# A nanobody at the surface of a Lawsonella DUF448 protein

The target is a DUF448 domain-containing protein from Lawsonella, or possibly one domain of it: MAICKVHRPTRMCIVTREKRECAALWRFVSRTNAGGTELVFDPQAVLPGRGAWILSDQHVYELALQRRSFQRALRVQGMLNTDAATQAVSEWCSTLDEEVHSYE

The starting nanobody (VHH) is: EVQLVESGGGLVQPGGSLRLSCAASRFNFSVYYMYWVRQAPGKGLEWVSEISSNGGTTKYPDSVKGRFTISRDNAKNTLYLQMNSLRPEDTAVYYCAANVFSDAEYLLRSGDYYRGQGTLVTVSS

Here is the predicted structure of the unmutated complex.
């Protein structure tokens, strides 16, 4: 049911610091377990917890990693393992069966 | 890798018009600021237009304001530049460029942007 069309939720991209509609963004959360804290890709925005949002683009994701933007935005103490999220982002972009995103 | 392919350049007489196109692929075109930049023979790069990601804001330097119009079609991943009232000093290679930040001066100064191979525009009698 898509009745609410007057207001679209917005969030700030943690890389560009600009607010955009959530439809233009990807959400990430952190998950802590016995082995440490990991970054989790949440493209459907369904996982609980504090979210970090970036423009929905693989190159912006790579900038966020380089700048350690996720650690700051998710208030992660210590090391943040991003391997699974990186793989998930790569797979997300590949499974569209079109060349929507690429990087060098 | 990001791919930007410019087309539409050619030879045109002063006062004429040309429309440039830039086909974008392998990145999420709809979230990027897009630019046209040019390089005249023997000169450095000069930005000539900027358009916001949703197309709602455009910017031009005084040298082309009123003569050039930038536009984009996010459904077709295509950027356009309509050039009217062309002058000999508009002769240059025109490049399509992309960046997620809204700062044309930073774009040229830093070199942090994606750019295509360019299309040559020659304005001559």
């Amino acid at each position: 049911m898509a009745i609410c069309k007057v207001h679209r939720p917005t969030r700030m991209c943690i890389v560009t610091r600009e607010k955009r509609e959530c439809a233009a963004l990807w959400r990430f959360v952190s998950r802590t377990n016995a082995g440490g804290t990991e970054l989790v890709f949440d493209p459907q925005a369904v996982l609980p917890g504090r979210g970090a949002w970036i423009l929905s683009d693989q190159h912006v994701y790579e900038l966020a990693l380089q700048r350690r933007s996720f650690q700051r935005a998710l208030r992660v103490q210590g090391m943040l393992n991003t391997d699974a999220a990186t793989q998930a982002v790569s797979e997300w972009c590949s499974t569209l069966d079109e060349e929507v995103h690429s990087y060098e | 890798e990001v791919q930007l392919v410019e087309s539409g350049g050619g030879l045109v007489q002063p006062g004429g018009s040309l429309r440039l196109s830039c086909a974008a692929s392998r990145f999420n075109f709809s979230v990027y600021y897009m630019y046209w930049v040019r390089q005249a023979p023997g000169k450095g790069l000069e930005w000539v237009s900027e358009i916001s990601s949703n197309g709602g804001t455009t910017k031009y330097p005084d040298s082309v304001k009123g003569r050039f119009t930038i536009s984009r079609d996010n459904a077709k991943n295509t950027l356009y530049l309509q050039m009217n009232s062309l002058r000999p000093e508009d002769t240059a290679v025109y490049y399509c460029a992309a960046n997620v930040f809204s700062d044309a001066e930073y774009l040229l100064r830093s070199g942090d942007y994606y750019r295509g191979q360019g299309t040559l525009v020659t304005v001559s009698s």

The site on the target takes in loop residues V15, T16, S56 and D57, strand residues E18, R20 and L55, and helical residues A24, H59, V60, L63 and R67. Numbering is sequential along each chain and follows no antibody scheme. All structures here are computer models, and the effects on binding are predicted from them, not measured. Each step alters the running best, which at first is the starting nanobody.

## The loops around target E18, D57 and H59

What does F27→N in the nanobody's CDR1 do? The modelled interaction gets much weaker. F27 only grazes target D57 and H59, yet with asparagine the nanobody has no reliable placement. Such light contacts do not explain the loss, though the aromatic ring may support the loop's shape.

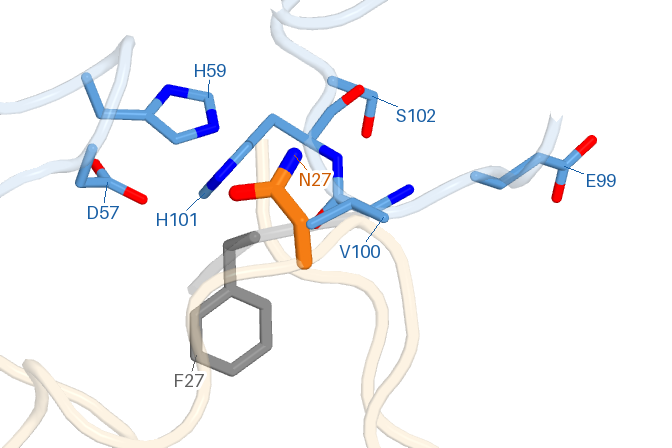
F27→N overlaid on the earlier pose near target D57 and H59, with the old side chain gray, the new one orange and target residues blue. Dashes in these pictures mark polar contacts in a single prediction; the discussion ignores those that don't recur across predictions.

How does Y33→E, further along CDR1, fare? It is predicted to weaken binding. Y33 lightly touches target E18, while the glutamate variant's pose is uncertain. Repulsion between neighboring carboxylates is a plausible cost.

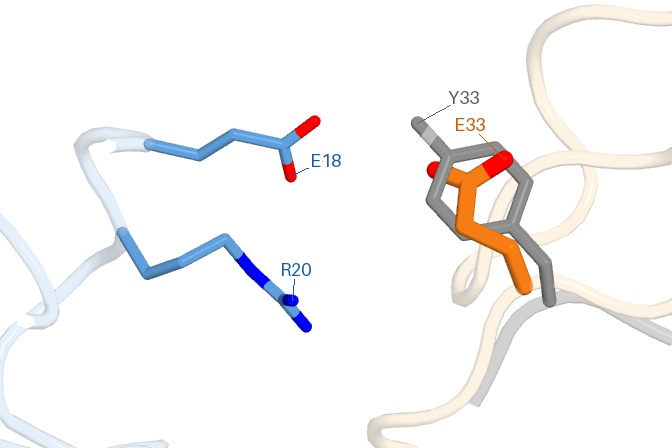
Y33→E with target E18 and R20.

What follows from Y114→V in CDR3? Predicted binding is far weaker. Y114 hydrogen-bonds to target H59, and the variant finds no convincing fit. Valine is short and has no polar group on its side chain, so it probably leaves the histidine without that partner.

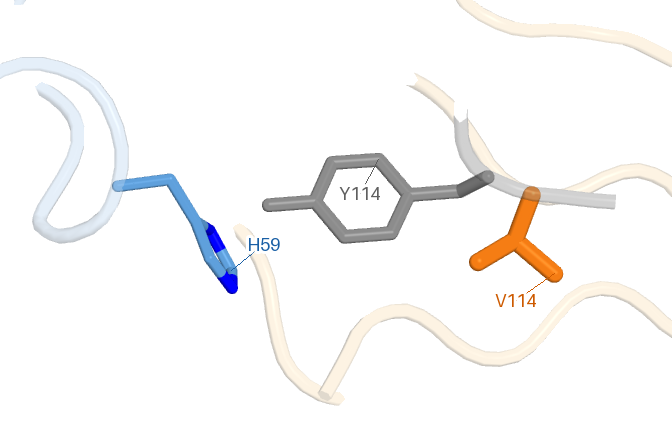
Y114→V with target H59.

What happens with N28→G in CDR1? The modelled interaction weakens greatly, so the starting nanobody is still the running best. N28 hydrogen-bonds to the side chain and backbone of target S56, and it rests against D57 while bonding to it through its own backbone. The glycine variant cannot be placed with confidence, perhaps because it both removes the amide and loosens the loop.

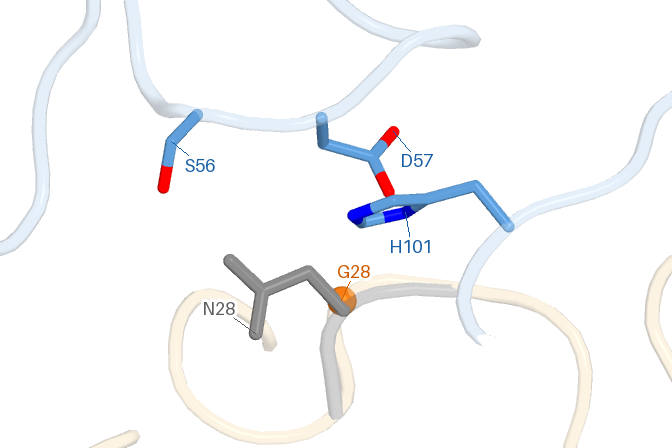
N28→G overlaid on the earlier pose, with target S56 and D57.

## CDR3 behind the contact surface

What is the effect of Y106→Q in CDR3? The modelled interaction gets stronger, and Q106 joins the running best. Neither residue keeps in contact with the target. Elsewhere, nanobody Y33 gains a hydrogen bond to target E18 and nanobody V100 settles against target V60, which suggests that trading the ring for a flexible amide shifts how the loops sit.

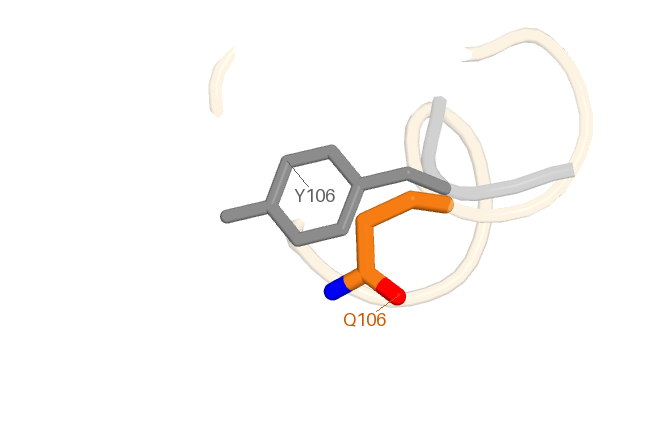
Y106→Q, with no target residue close enough to draw.

How does N99→S, near the start of CDR3, compare? It is predicted to strengthen binding and is carried forward. Position 99 has no lasting target contact before or after, so the smaller side chain presumably acts indirectly. The backbones of nanobody R26 and V31 gain hydrogen bonds to target H59 and R20, respectively, although nanobody V100 loses touch with target V60.

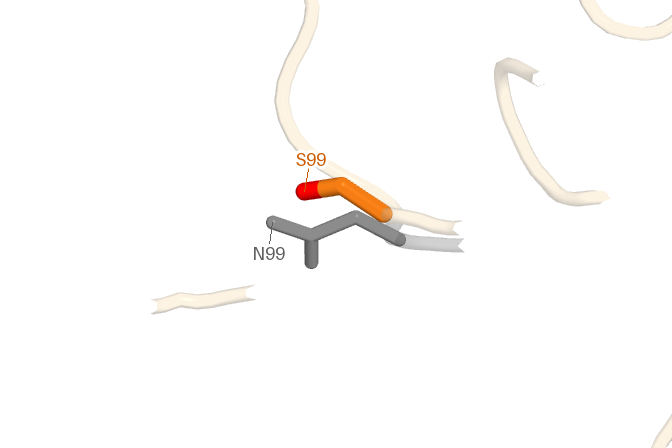
N99→S, with no target residue within drawing distance.

## CDR1 and CDR3 across the site

What comes of Y32→D in CDR1? Binding is predicted to become much weaker. Y32 lies against target D57 and hydrogen-bonds to it, whereas the aspartate variant has no dependable pose. The likely trouble is that a short, negative side chain removes the ring's surface and faces another negative charge.

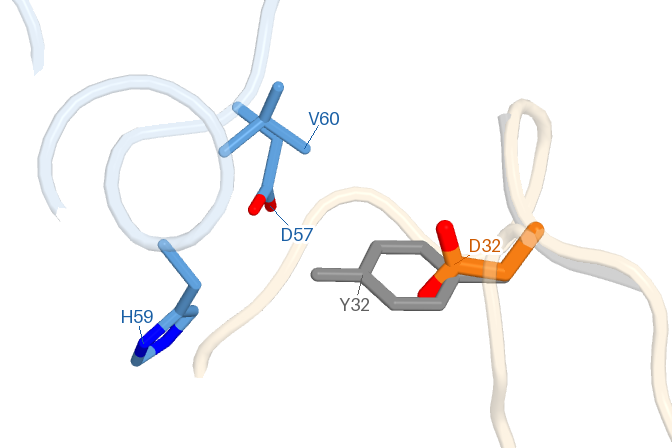
Y32→D overlaid on the earlier pose, with target D57, H59 and V60.

What does the neighboring replacement V31→N bring? It makes the modelled interaction far weaker. V31 nestles against target A24 and L55 while its backbone bonds to R20. With asparagine the fit becomes uncertain, probably because a polar amide gives up water at this nonpolar patch and gets little in return.

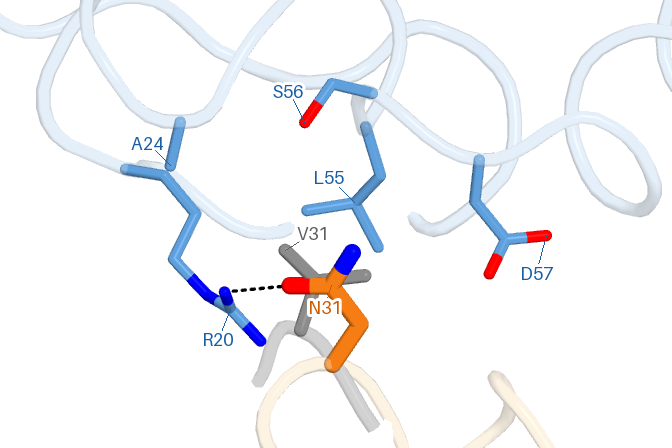
V31→N with target R20, A24 and L55.

How does the design respond to F101→T in CDR3? The modelled interaction gets much weaker. F101 presses against target T16 and L63, but threonine only brushes E18. A large hydrophobic ring appears to span the target's loop and helix in a way that a small side chain cannot.

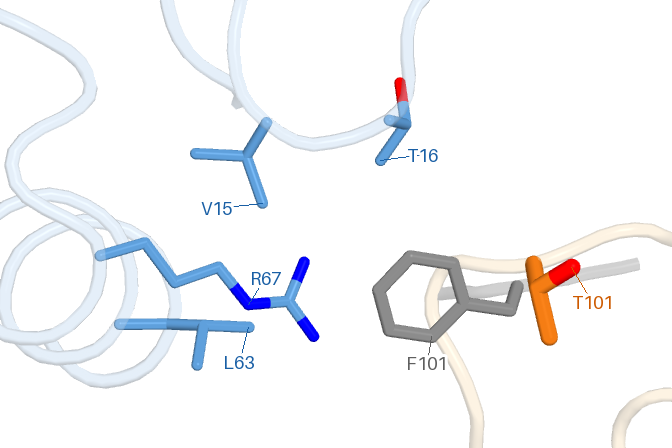
F101→T with target V15, T16, L63 and R67.

What does N28→H do in CDR1? It is predicted to weaken binding sharply. The hydrogen bonds to target S56 and D57 give way to a faint touch on S56. Nanobody V2 and R26 also lose target H59, and V31 loses its bond to R20. New contacts from nanobody V100 to target V60 and from nanobody D112 to H59 do not compensate. Histidine is polar, but its ring seems unable to copy the amide's geometry.

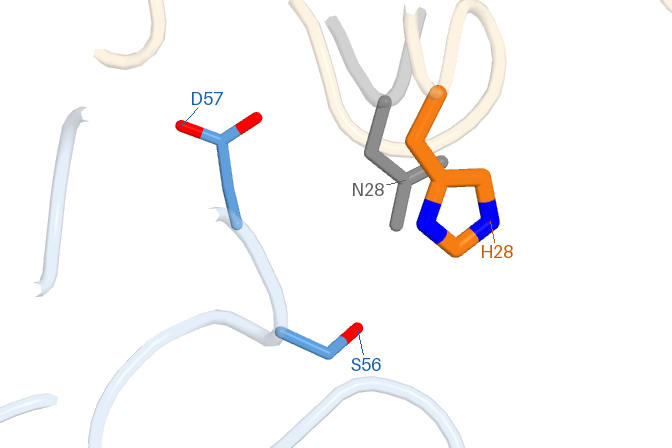
N28→H with target S56 and D57.

Where does Y33→N in CDR1 leave the design? Predicted binding is about the same, and the running best keeps tyrosine. Y33 lies against target E18 and bonds to it, while asparagine just reaches R20. Nanobody V100 regains target V60 as V31 loses its backbone bond to R20. These changes may offset one another, and the E18 bond looks dispensable in this variant.

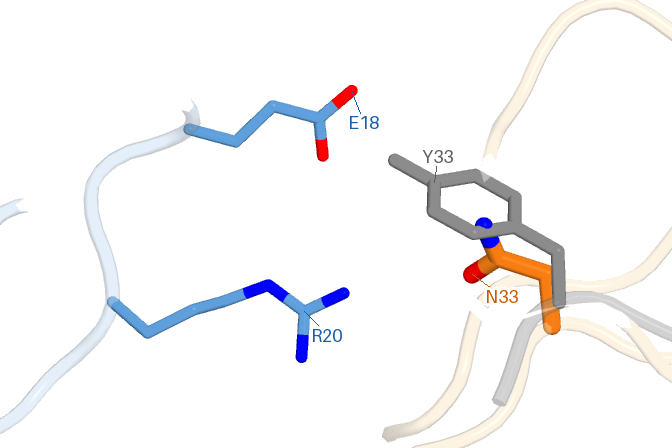
Y33→N with target E18 and R20.

What results from N28→Y in CDR1? The modelled interaction is far weaker. The bonds to target S56 and D57 are replaced by no clear binding arrangement. Since glycine, histidine and tyrosine all fare badly, this spot probably depends on both the size and the bonding pattern of asparagine.

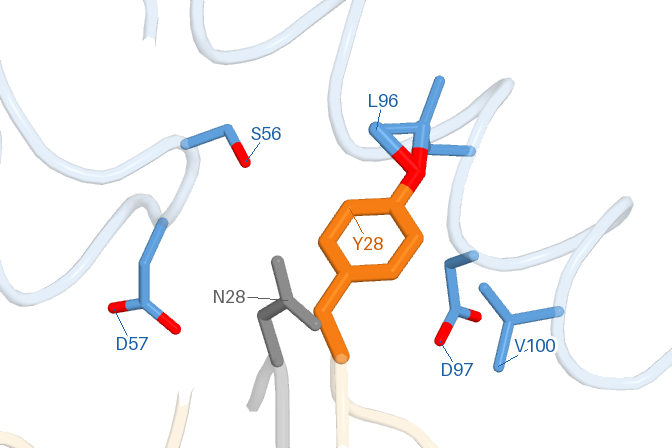
N28→Y with target S56, D57, L96 and D97.

How does F27→E in CDR1 turn out? It is predicted to weaken binding greatly. Phenylalanine's glancing contacts with target D57 and H59 again give way to an unreliable pose. Repulsion from D57 could contribute, but neutral asparagine is also costly, which points to the missing hydrophobic ring as the shared cause.

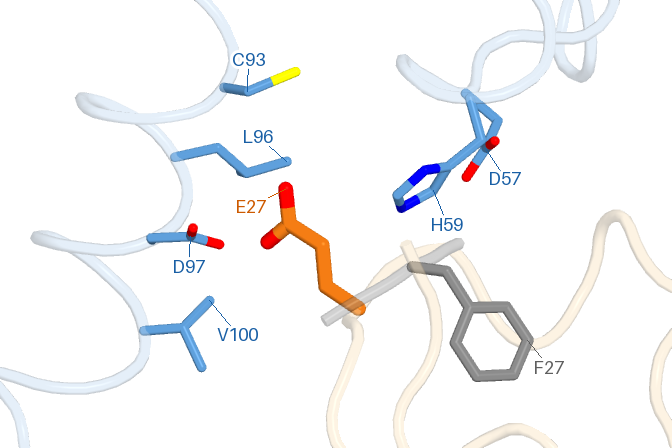
F27→E overlaid on the earlier pose, with target D57, H59, C93 and L96.

## CDR2, CDR3 and the target's strands

What do N54→D in CDR2 and L107→I in CDR3 do together? The modelled interaction gets stronger, and both enter the running best. Neither position holds a steady target contact before or after, but nanobody V100 regains its contact with target V60. One replacement adds negative charge and the other reshapes a hydrophobic side chain. The effect may be indirect, and neither can be credited alone.

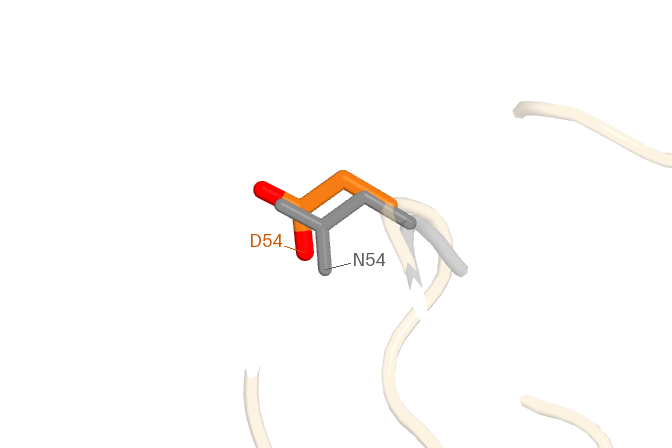
N54→D, with no target residue near enough to show.

What is the result of V100→I in the nanobody's CDR3? Predicted binding is essentially unchanged, so valine stays. Both side chains sit against target T16, L55 and V60, although with isoleucine nanobody F101 loses target L63. The patch seems to accept an extra carbon without rewarding it.

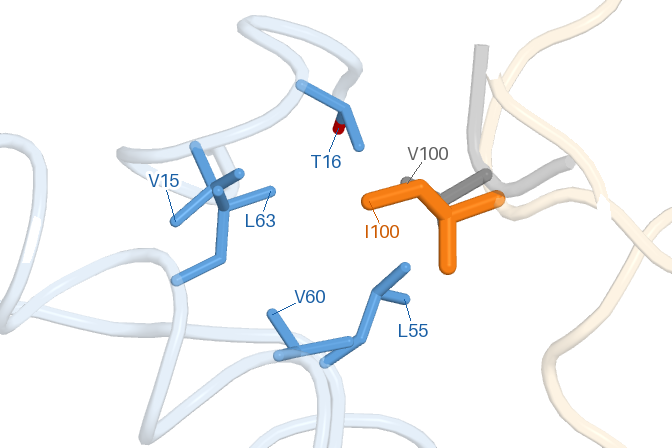
Nanobody V100→I with target T16, L55, V60 and L63.

How does V31→K in CDR1 fare? The modelled interaction becomes much weaker. Valine fits against target A24 and L55 and bonds to R20 through its backbone, while the lysine variant has no trustworthy placement. Positive charge near R20 may hurt, but lysine and asparagine together suggest that this patch prefers a compact, nonpolar partner.

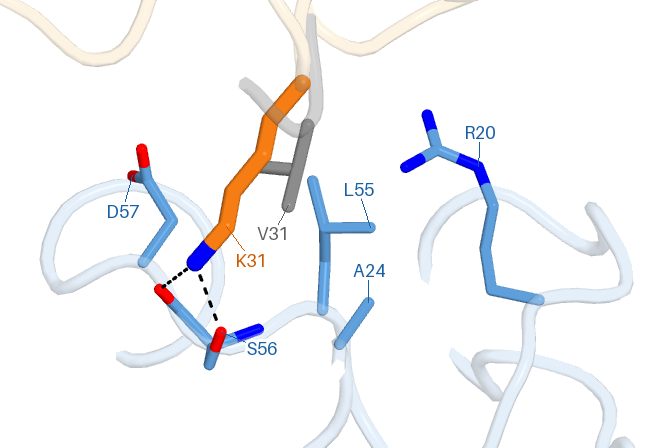
V31→K with target R20, A24 and L55.

What happens with Y33→S in CDR1? Binding is predicted to be far weaker, and tyrosine is retained. Serine loses the hydrogen bond and packing at target E18 and makes no lasting contact of its own. Losing E18 cannot be the whole explanation, because asparagine is tolerated in an earlier running best. Serine may be too short to reach either E18 or R20, but the contacts do not settle this.

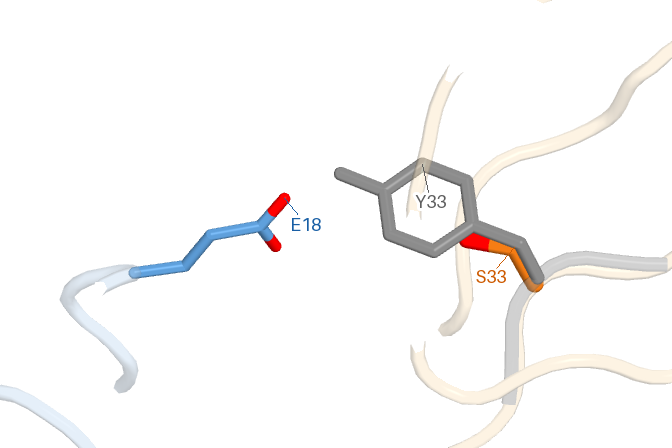
Y33→S with target E18.

## The whole interface

The best design overall carries N54→D, N99→S, Y106→Q and L107→I, and its modelled interaction is far stronger than that of the starting nanobody. Its interface is predicted with confidence, although whether it really binds is unknown.

Its sequence is: EVQLVESGGGLVQPGGSLRLSCAASRFNFSVYYMYWVRQAPGKGLEWVSEISSDGGTTKYPDSVKGRFTISRDNAKNTLYLQMNSLRPEDTAVYYCAASVFSDAEQILRSGDYYRGQGTLVTVSS

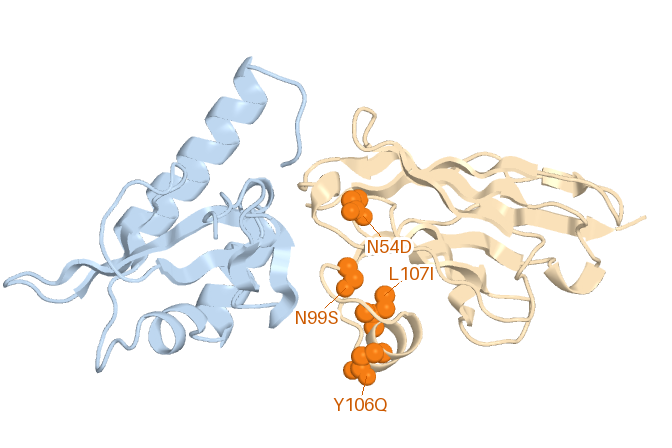
The final complex, with the target pale blue, the nanobody pale orange and the side chains that differ from the start as orange spheres.

At the polar part of the site, the predictions favor a binder with asparagine at 28 for target S56 and D57, tyrosine at 32 for D57, and tyrosine at 114 for H59. Nanobody V2 and the R26 backbone also meet H59, and nanobody S53 bonds to target R20, though no step tests these. Tyrosine at 33 suits target E18, with asparagine tolerated in the one setting tried.

At the nonpolar part, they favor compact valine at binder position 31 for target A24 and L55, valine or isoleucine at 100 for T16, L55 and V60, and a large ring at 101 for T16 and L63. They also favor keeping the binder's F27, despite its light contacts.

The replacements to avoid, by these predictions, are acidic residues facing target D57 or E18, polar or charged residues at binder position 31, glycine or bulky rings at 28, serine at 33, and smaller substitutes for the rings at 27, 32, 101 and 114. Every predicted gain comes from positions without steady target contact, so the models favor preserving the contact residues and adjusting the loops around them.